# Fitting a minibinder to the acetolactate synthase small subunit

Arginine and lysine pose an awkward problem for a binder: each offers a positive charge at the end of a long, partly greasy side chain. This site on the acetolactate synthase small subunit from Desulfovibrionales sets several of them around a mostly helical surface that also carries hydrophobic and acidic residues. A binder has to balance charge pairing against nonpolar contact.

The target sequence is: MKNTLSVLVRNQVGVVAQATEVFRQHNVNLNSISCAETEAFDVSRLMLTVEGQEHLFDAVKADLASKDFVLEVEDLSARDLVDRELALVKVAVTRETTTQVMQVCEVFRATVVGMGQETMTLEITGDMRKVDGFIRLLRPFGIRSLARTGSVALARGDD

The starting minibinder has 94 residues: QIITVTYEDDDISFTFVADLDGDDEDGELTSIDHDGDDDVQTIEPDEDSSDDDDEDIYIFEADVPAKNGKTQLVVVVIKKKGDDYKATVFLIPQ

Backbone model:
């Protein structure tokens, strides 16, 4: 089970290192992390996902909430969310498989953003399940490289 | 509400049925093995969705008997937009 955490932090030098040190100290491995400025002056948002380790995750949330540089910790895992991720996937292709890979792209509304002699580079944007499904379907063709942003999420509606 | 997908080529033949609007979204795949016997599989979906396109995506995977006595990995992808459905069948290379 993946847990999604939104952490508002002061936008200051070293803040990402300070925040991720909490996860290291609790021996929790992150699946993904992103950091970007928000609509509020001098406030950044960390979006983090963790798979499993639920009892350790509660301790991490409490420890983060105690930090001076942390303005808010919100666990979005049980919330009604809007979430998105972008992935770039470099897939091995042959004369025999190129058409199938293109059909996968059409089904998932992914974009071919690069072509090599033996590869295609594909871009997909969507929620986590769509991106995961796209990657899973492509694995049998041979994935040479994969780069993902990780999920970004906000609560749905006026929250 | 009930989705039926039929597929046939020189090597495999199957029928897939699912009700994605019901409480039980499992699919049922029926095929004929190389001995002529019926093969029936119940397949739990890997439900995938995308709200930004107004489409939900469901992925069903099964190993289907082929005429050569081997199995073929088949993926049925169903895109749902309201009451409209589009199914695509992928034969995954081995």
């Amino acid at each position: 089970m993946k847990n999604t955490l939104s952490v508002l932090v002061r936008n200051q030098v070293g803040v990402v290192a300070q925040a991720t040190e909490v996860f290291r100290q609790h021996n929790v491995n992150l699946n993904s992390i992103s950091c970007a400025e928000t609509e509020a002056f001098d406030v950044s948002r960390l979006m983090l996902t963790v798979e499993g380790q639920e009892h350790l995750f509660d301790a991490v949330k409490a420890d983060l909430a105690s930090k001076d540089f942390v303005l808010e910790v919100e666990d979005l895992s049980a919330r009604d969310l809007v979430d998105r991720e972008l992935a770039l996937v470099k897939v091995a292709v042959t004369r025999e498989t190129t058409t199938q890979v293109m059909q996968v792209c059409e089904v998932f509304r992914a974009t071919v953003v690069g072509m090599g002699q033996e590869t295609m580079t594909l871009e997909i944007t969507g929620d986590m399940r769509k991106v995961d499904g796209f990657i899973r379907l492509l694995r049998p063709f041979g994935i040479r490289s994969l780069a993902r942003t990780g999920s970004v999420a906000l609560a749905r509606g006026d929250d | 509400q009930i989705i039926t997908v039929t597929y046939e080529d020189d090597d495999i033949s199957f029928t897939f049925v699912a009700d994605l609007d019901g409480d039980d979204e499992d699919g049922e795949l029926t095929s004929i093995d190389h001995d002529g016997d019926d093969d029936v599989q119940t397949i739990e979906p890997d439900e995938d969705s995308s709200d930004d396109d107004d489409e939900d995506i469901y992925i069903f995977e099964a190993d289907v008997p082929a005429k050569n006595g081997k199995t073929q990995l088949v993926v049925v992808v169903i895109k749902k937009k309201g009451d409209d459905y589009k199914a695509t069948v992928f034969l995954i290379p081995q």

All structures here are generated by a model, and every effect on binding is predicted from them rather than measured. Each round makes one or more substitutions in the template, the best design so far.

Round 1. How does the I92L variant stack up against the starting template? Result: ahead of it in predicted binding. Isoleucine in this binder loop rests on the target's P140, while leucine reaches both P140 and F141. Moving the side chain's branch outward seems to suit this nonpolar patch, even though the binder's D53 loses a salt bridge to the target's R109. I92L is carried forward.

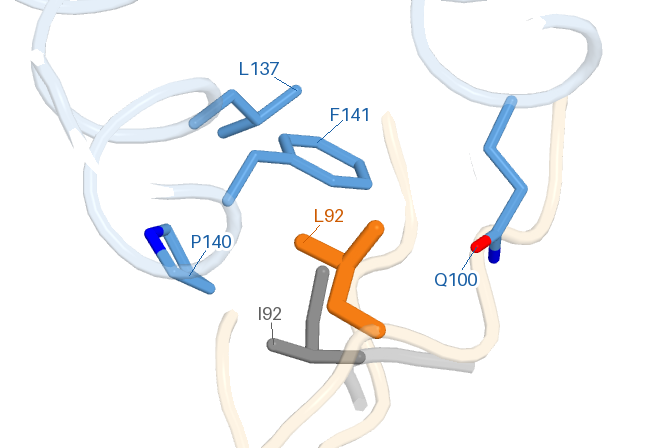
I92L beside target residues Q100, L137, P140 and F141, with the old side chain gray, the new one orange and the target's residues blue. Dashes in these pictures mark polar contacts in a single prediction; the description keeps to bonds found in a majority of the models.

Round 2. What do D46Y and D48V together do to the interaction? Result: they are predicted to tighten it greatly. Both sit on the binder's fifth strand. Tyrosine gives up aspartate's salt bridge to the target's R136, but lies against R129, G133 and R136 and hydrogen bonds to the R129 backbone. Valine settles against the target's R129 and K130, where aspartate only grazed R129. Covering the nonpolar stretches of these basic side chains may be worth more than offering them charge, though this round cannot divide the credit. Both substitutions join the template.

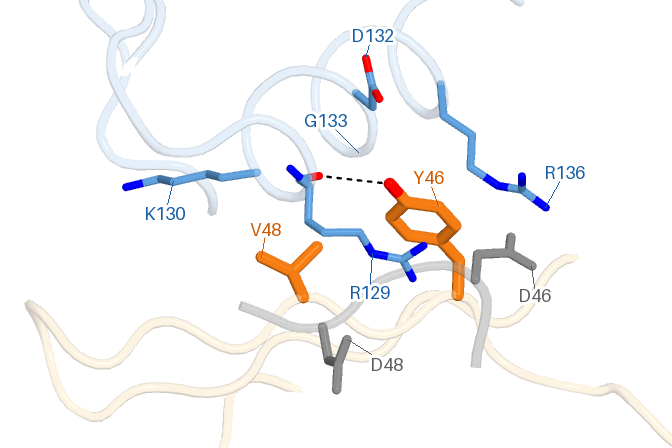
D46Y and D48V with target residues R129, K130, D132, G133 and R136.

Round 3. Does S49R make the binder stickier? Result: no, it is modelled as about equally sticky. Serine on the fifth strand hardly meets the target's D127, and arginine does no more despite its complementary charge. A salt bridge appears between the binder's D54 and the target's R109 without evident benefit. The template keeps serine.

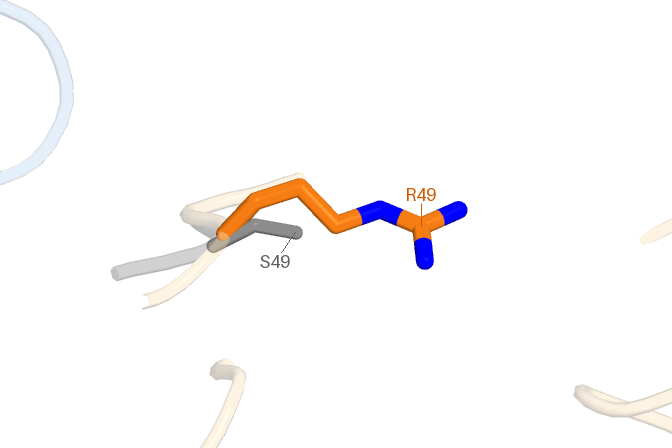
S49R, with no target residue close enough to be drawn.

Round 4. Does E61D make a better or a worse binder? Result: neither, as predicted binding stays comparable. Glutamate on the binder's sixth strand forms a salt bridge with the target's R136, and so does the shorter aspartate. The flexible arginine can probably accommodate either reach. E61 stays.

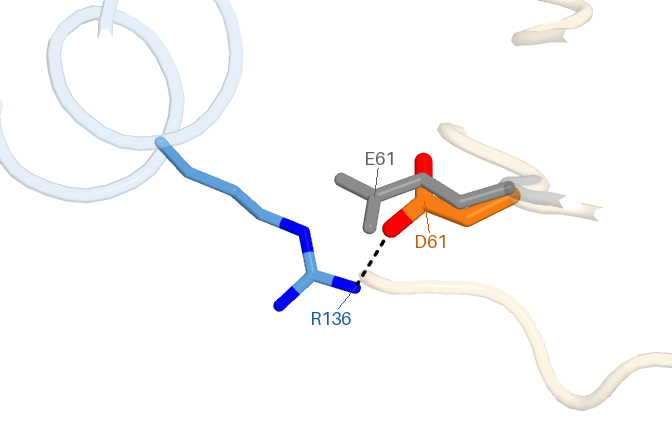
E61D with the target's R136.

Round 5. Is Y46F a help, a hindrance or neither? Result: neither, according to the prediction. Removing the hydroxyl removes the hydrogen bond to the target's R129 backbone, but the ring lies against R129, D132, G133 and R136. This suggests that the ring supplies most of what tyrosine offers here. The template retains Y46.

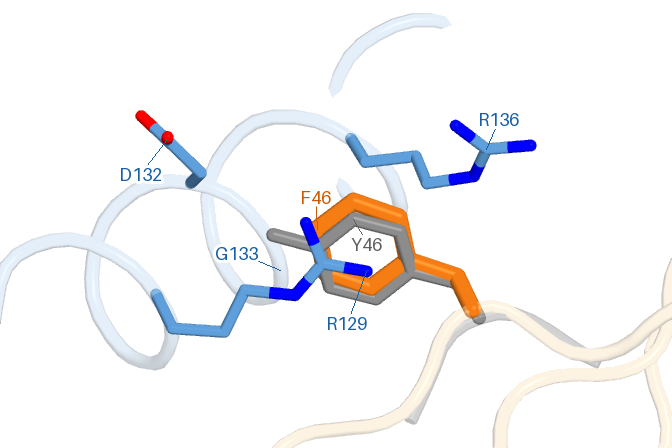
Y46F among target residues R129, D132, G133 and R136.

Round 6. How does K79L compare with the template? Result: roughly level in computed binding. Lysine on the binder's seventh strand leans on the target's V107 and hydrogen bonds to its backbone, but also sits near the positive R109. Leucine removes that like-charge pairing along with the hydrogen bond and most of the V107 contact, while the binder's D52 gains a salt bridge to the target's R156. Gains and losses may cancel, and K79 remains.

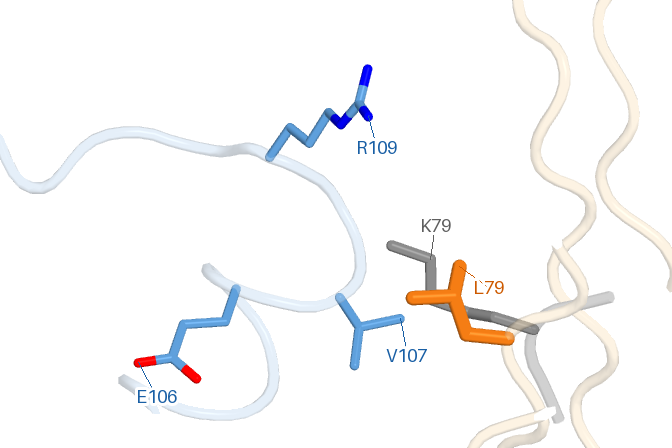
K79L near target residues E106, V107 and R109.

Round 7. What does V75A do to the interaction? Result: it tightens the modelled interaction. Valine on the seventh strand presses against the target's L137, whereas alanine scarcely reaches it. However, the binder's V77 and L92 now both meet L137, so the smaller side chain may let its neighbours settle closer. V75A enters the template.

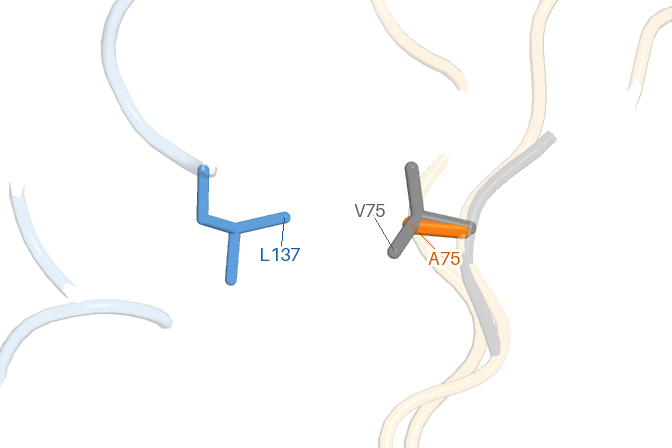
V75A with the target's L137.

Round 8. Do Y46N and E61Q make the binder stickier? Result: no, the prediction is less sticky. Asparagine hydrogen bonds to the target's R136, but gives up tyrosine's broad contact with R129, D132, G133 and R136 and its bond to the R129 backbone. Neutral glutamine loses the salt bridge to R136 and only brushes that residue. Either change could account for the decline, and neither is kept.

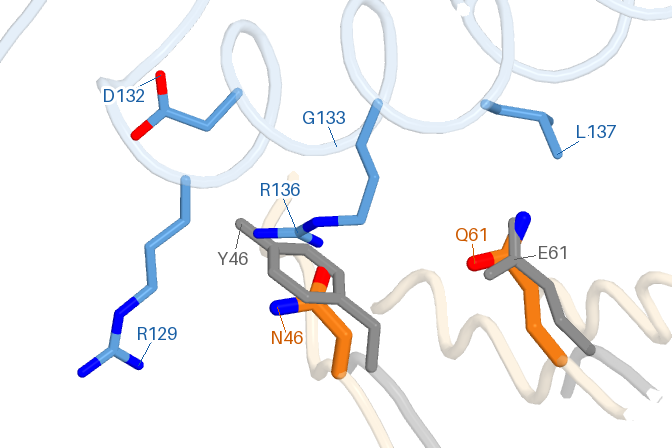
Y46N and E61Q with target residues R129, D132, G133, R136 and L137.

Round 9. Is the binder better or worse with F90K? Result: far worse in predicted binding. Phenylalanine on the eighth strand nestles among the target's Q100, Q103, V104 and L137. Lysine replaces that packing with a hydrogen bond to Q103, and the binder's L92 loses touch with the target's L137 too. A flexible, charged side chain appears to be a poor substitute for a ring on this partly hydrophobic surface. F90 stays.

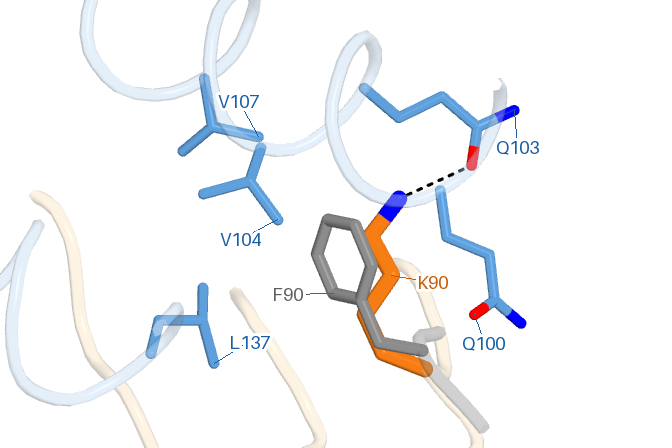
F90K among target residues Q100, Q103, V104, V107 and L137.

Round 10. What is the verdict on E47D with V48D: help, hindrance or neither? Result: a predicted hindrance. On the fifth strand, position 47 trades a backbone hydrogen bond to the target's R129 for simple contact. Aspartate at 48 only skims R129, where valine lay against both R129 and K130. The binder's Y46, I57 and F90 also lose some contact, which suggests a wider shift in fit. The pair is dropped, its separate effects unresolved.

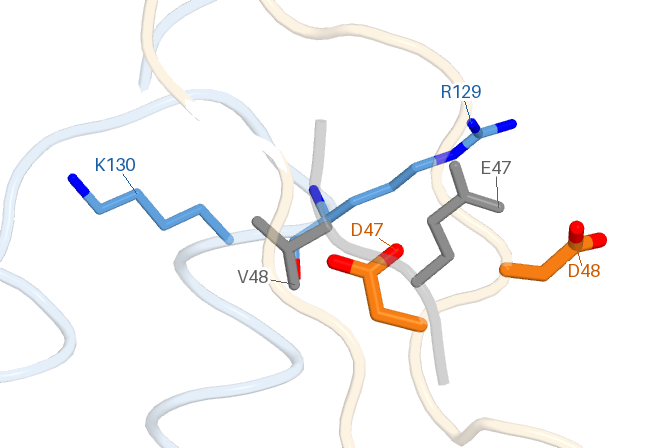
V48D and E47D with target residues R129 and K130, the old binder laid onto the new pose.

Round 11. Where does V48E stand against the template? Result: behind it in computed binding. Glutamate preserves contact with the target's R129 and K130, but brings a negative charge close to its D127. Repulsion, perhaps with the cost of partly burying a carboxylate, is a plausible reason. Basic neighbours do not guarantee a good home for an acid. The template keeps valine.

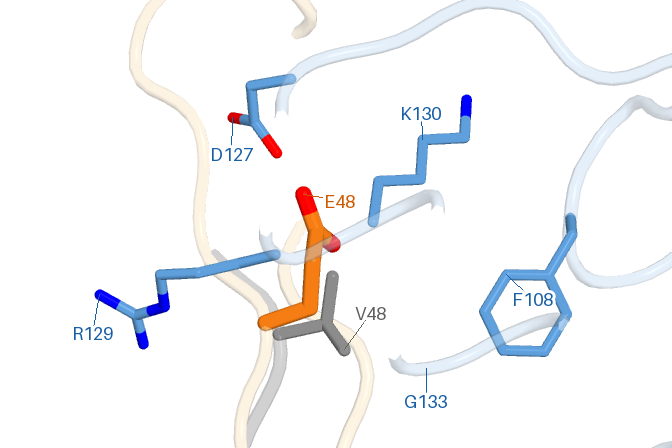
V48E with target residues F108, D127, R129, K130 and G133.

Round 12. How does F90T affect the interaction? Result: it is expected to loosen it. Threonine still meets the target's Q100, but no longer covers Q103, V104 or L137. Hydrogen bonds from the binder's Y46 and L91 to the target also disappear. As with lysine, losing the ring's broad nonpolar surface is the likely cause, and the template is unchanged.

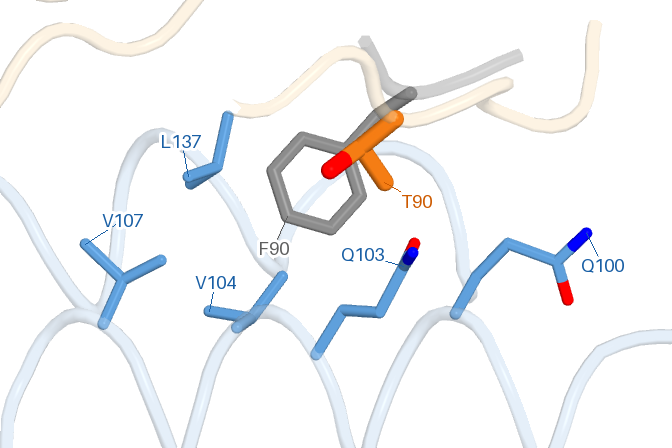
F90T among target residues Q100, Q103, V104, V107 and L137.

Round 13. Is the binder stickier with S49K? Result: no, about equally sticky in the prediction. Like serine, lysine makes only glancing contact with the target's D127. The binder's D54 pairs with the target's R109, as it did in the arginine variant, again with no clear benefit. S49 remains.

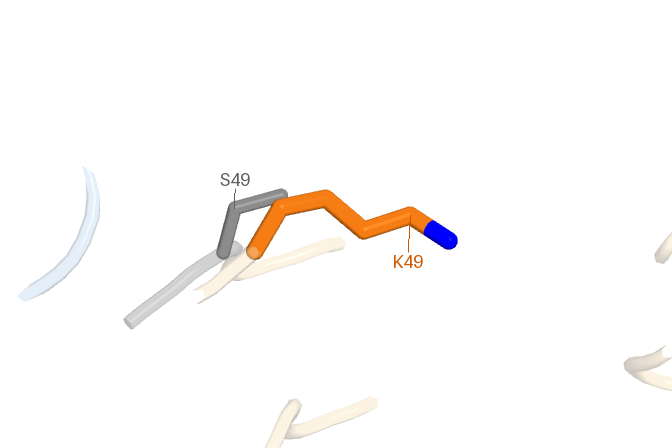
S49K, with no target residue near enough to appear.

Round 14. Do V48D and E61D make a better or a worse binder? Result: a worse one, as modelled. Aspartate at 61 maintains the salt bridge to the target's R136. Aspartate at 48 still contacts the target's R129 and K130, but sits near the negative D127. Since E61D alone made little difference on an earlier template, V48D is the likelier cause, in line with V48E. Neither is carried forward.

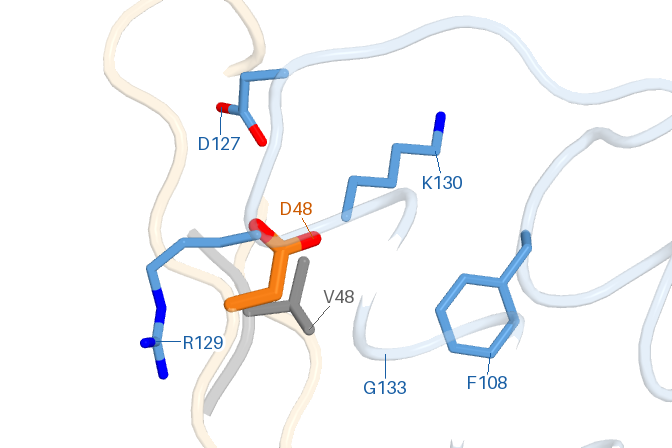
V48D with target residues F108, D127, R129, K130 and G133.

Round 15. Do S49H and Q94L help or hinder? Result: neither, really, for predicted binding. Histidine is as marginal to the target's D127 as serine was. At the binder's C terminus, glutamine has no steady target contact, and leucine merely brushes the target's P140. Both positions seem too peripheral to matter much, so the template stands.

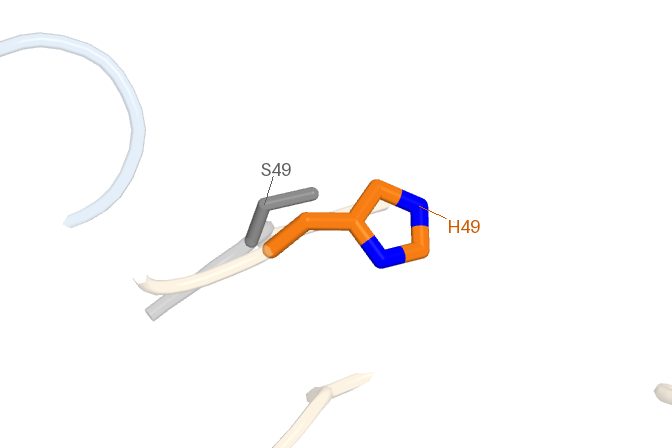
S49H, with no target residue close enough to be shown.

The best design overall is the template from round 7, which carries D46Y, D48V, V75A and I92L. It is predicted to bind far better than the start, and its interface is modelled with confidence.

Its sequence is: QIITVTYEDDDISFTFVADLDGDDEDGELTSIDHDGDDDVQTIEPYEVSSDDDDEDIYIFEADVPAKNGKTQLVAVVIKKKGDDYKATVFLLPQ

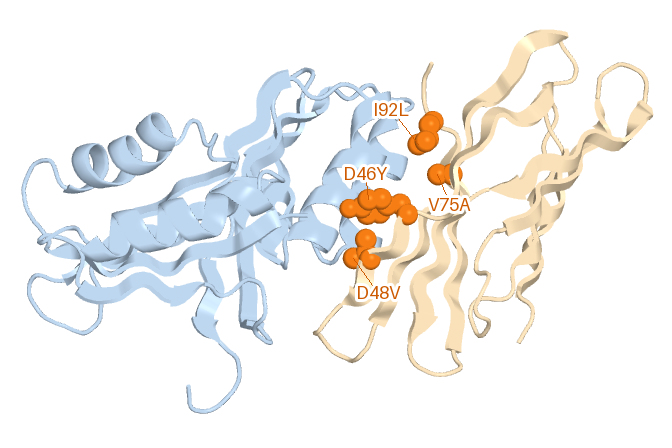
The whole final complex, with the target pale blue, the binder pale orange and side chains that differ from the start as orange spheres.

So what does this target want? The predictions favor nonpolar coverage of its helices, even around basic residues. At binder position 90 they favor phenylalanine against the target's Q100, Q103, V104 and L137. At 46, tyrosine and phenylalanine serve comparably along the target's R129 to R136 stretch, with valine at 48 against R129 and K130. Fit appears to count for more than bulk: leucine is preferred to isoleucine at 92, and alanine to valine at 75.

Around this core, the binder's D52, E55 and E61 form modelled salt bridges with the target's R84, R109 and R136, respectively, and either acid suits position 61. The changes tried at binder positions 49, 79 and 94 offer little. The predictions argue against an acid at 48, a charged or small polar residue at 90, and giving up the ring at 46 together with the charge at 61.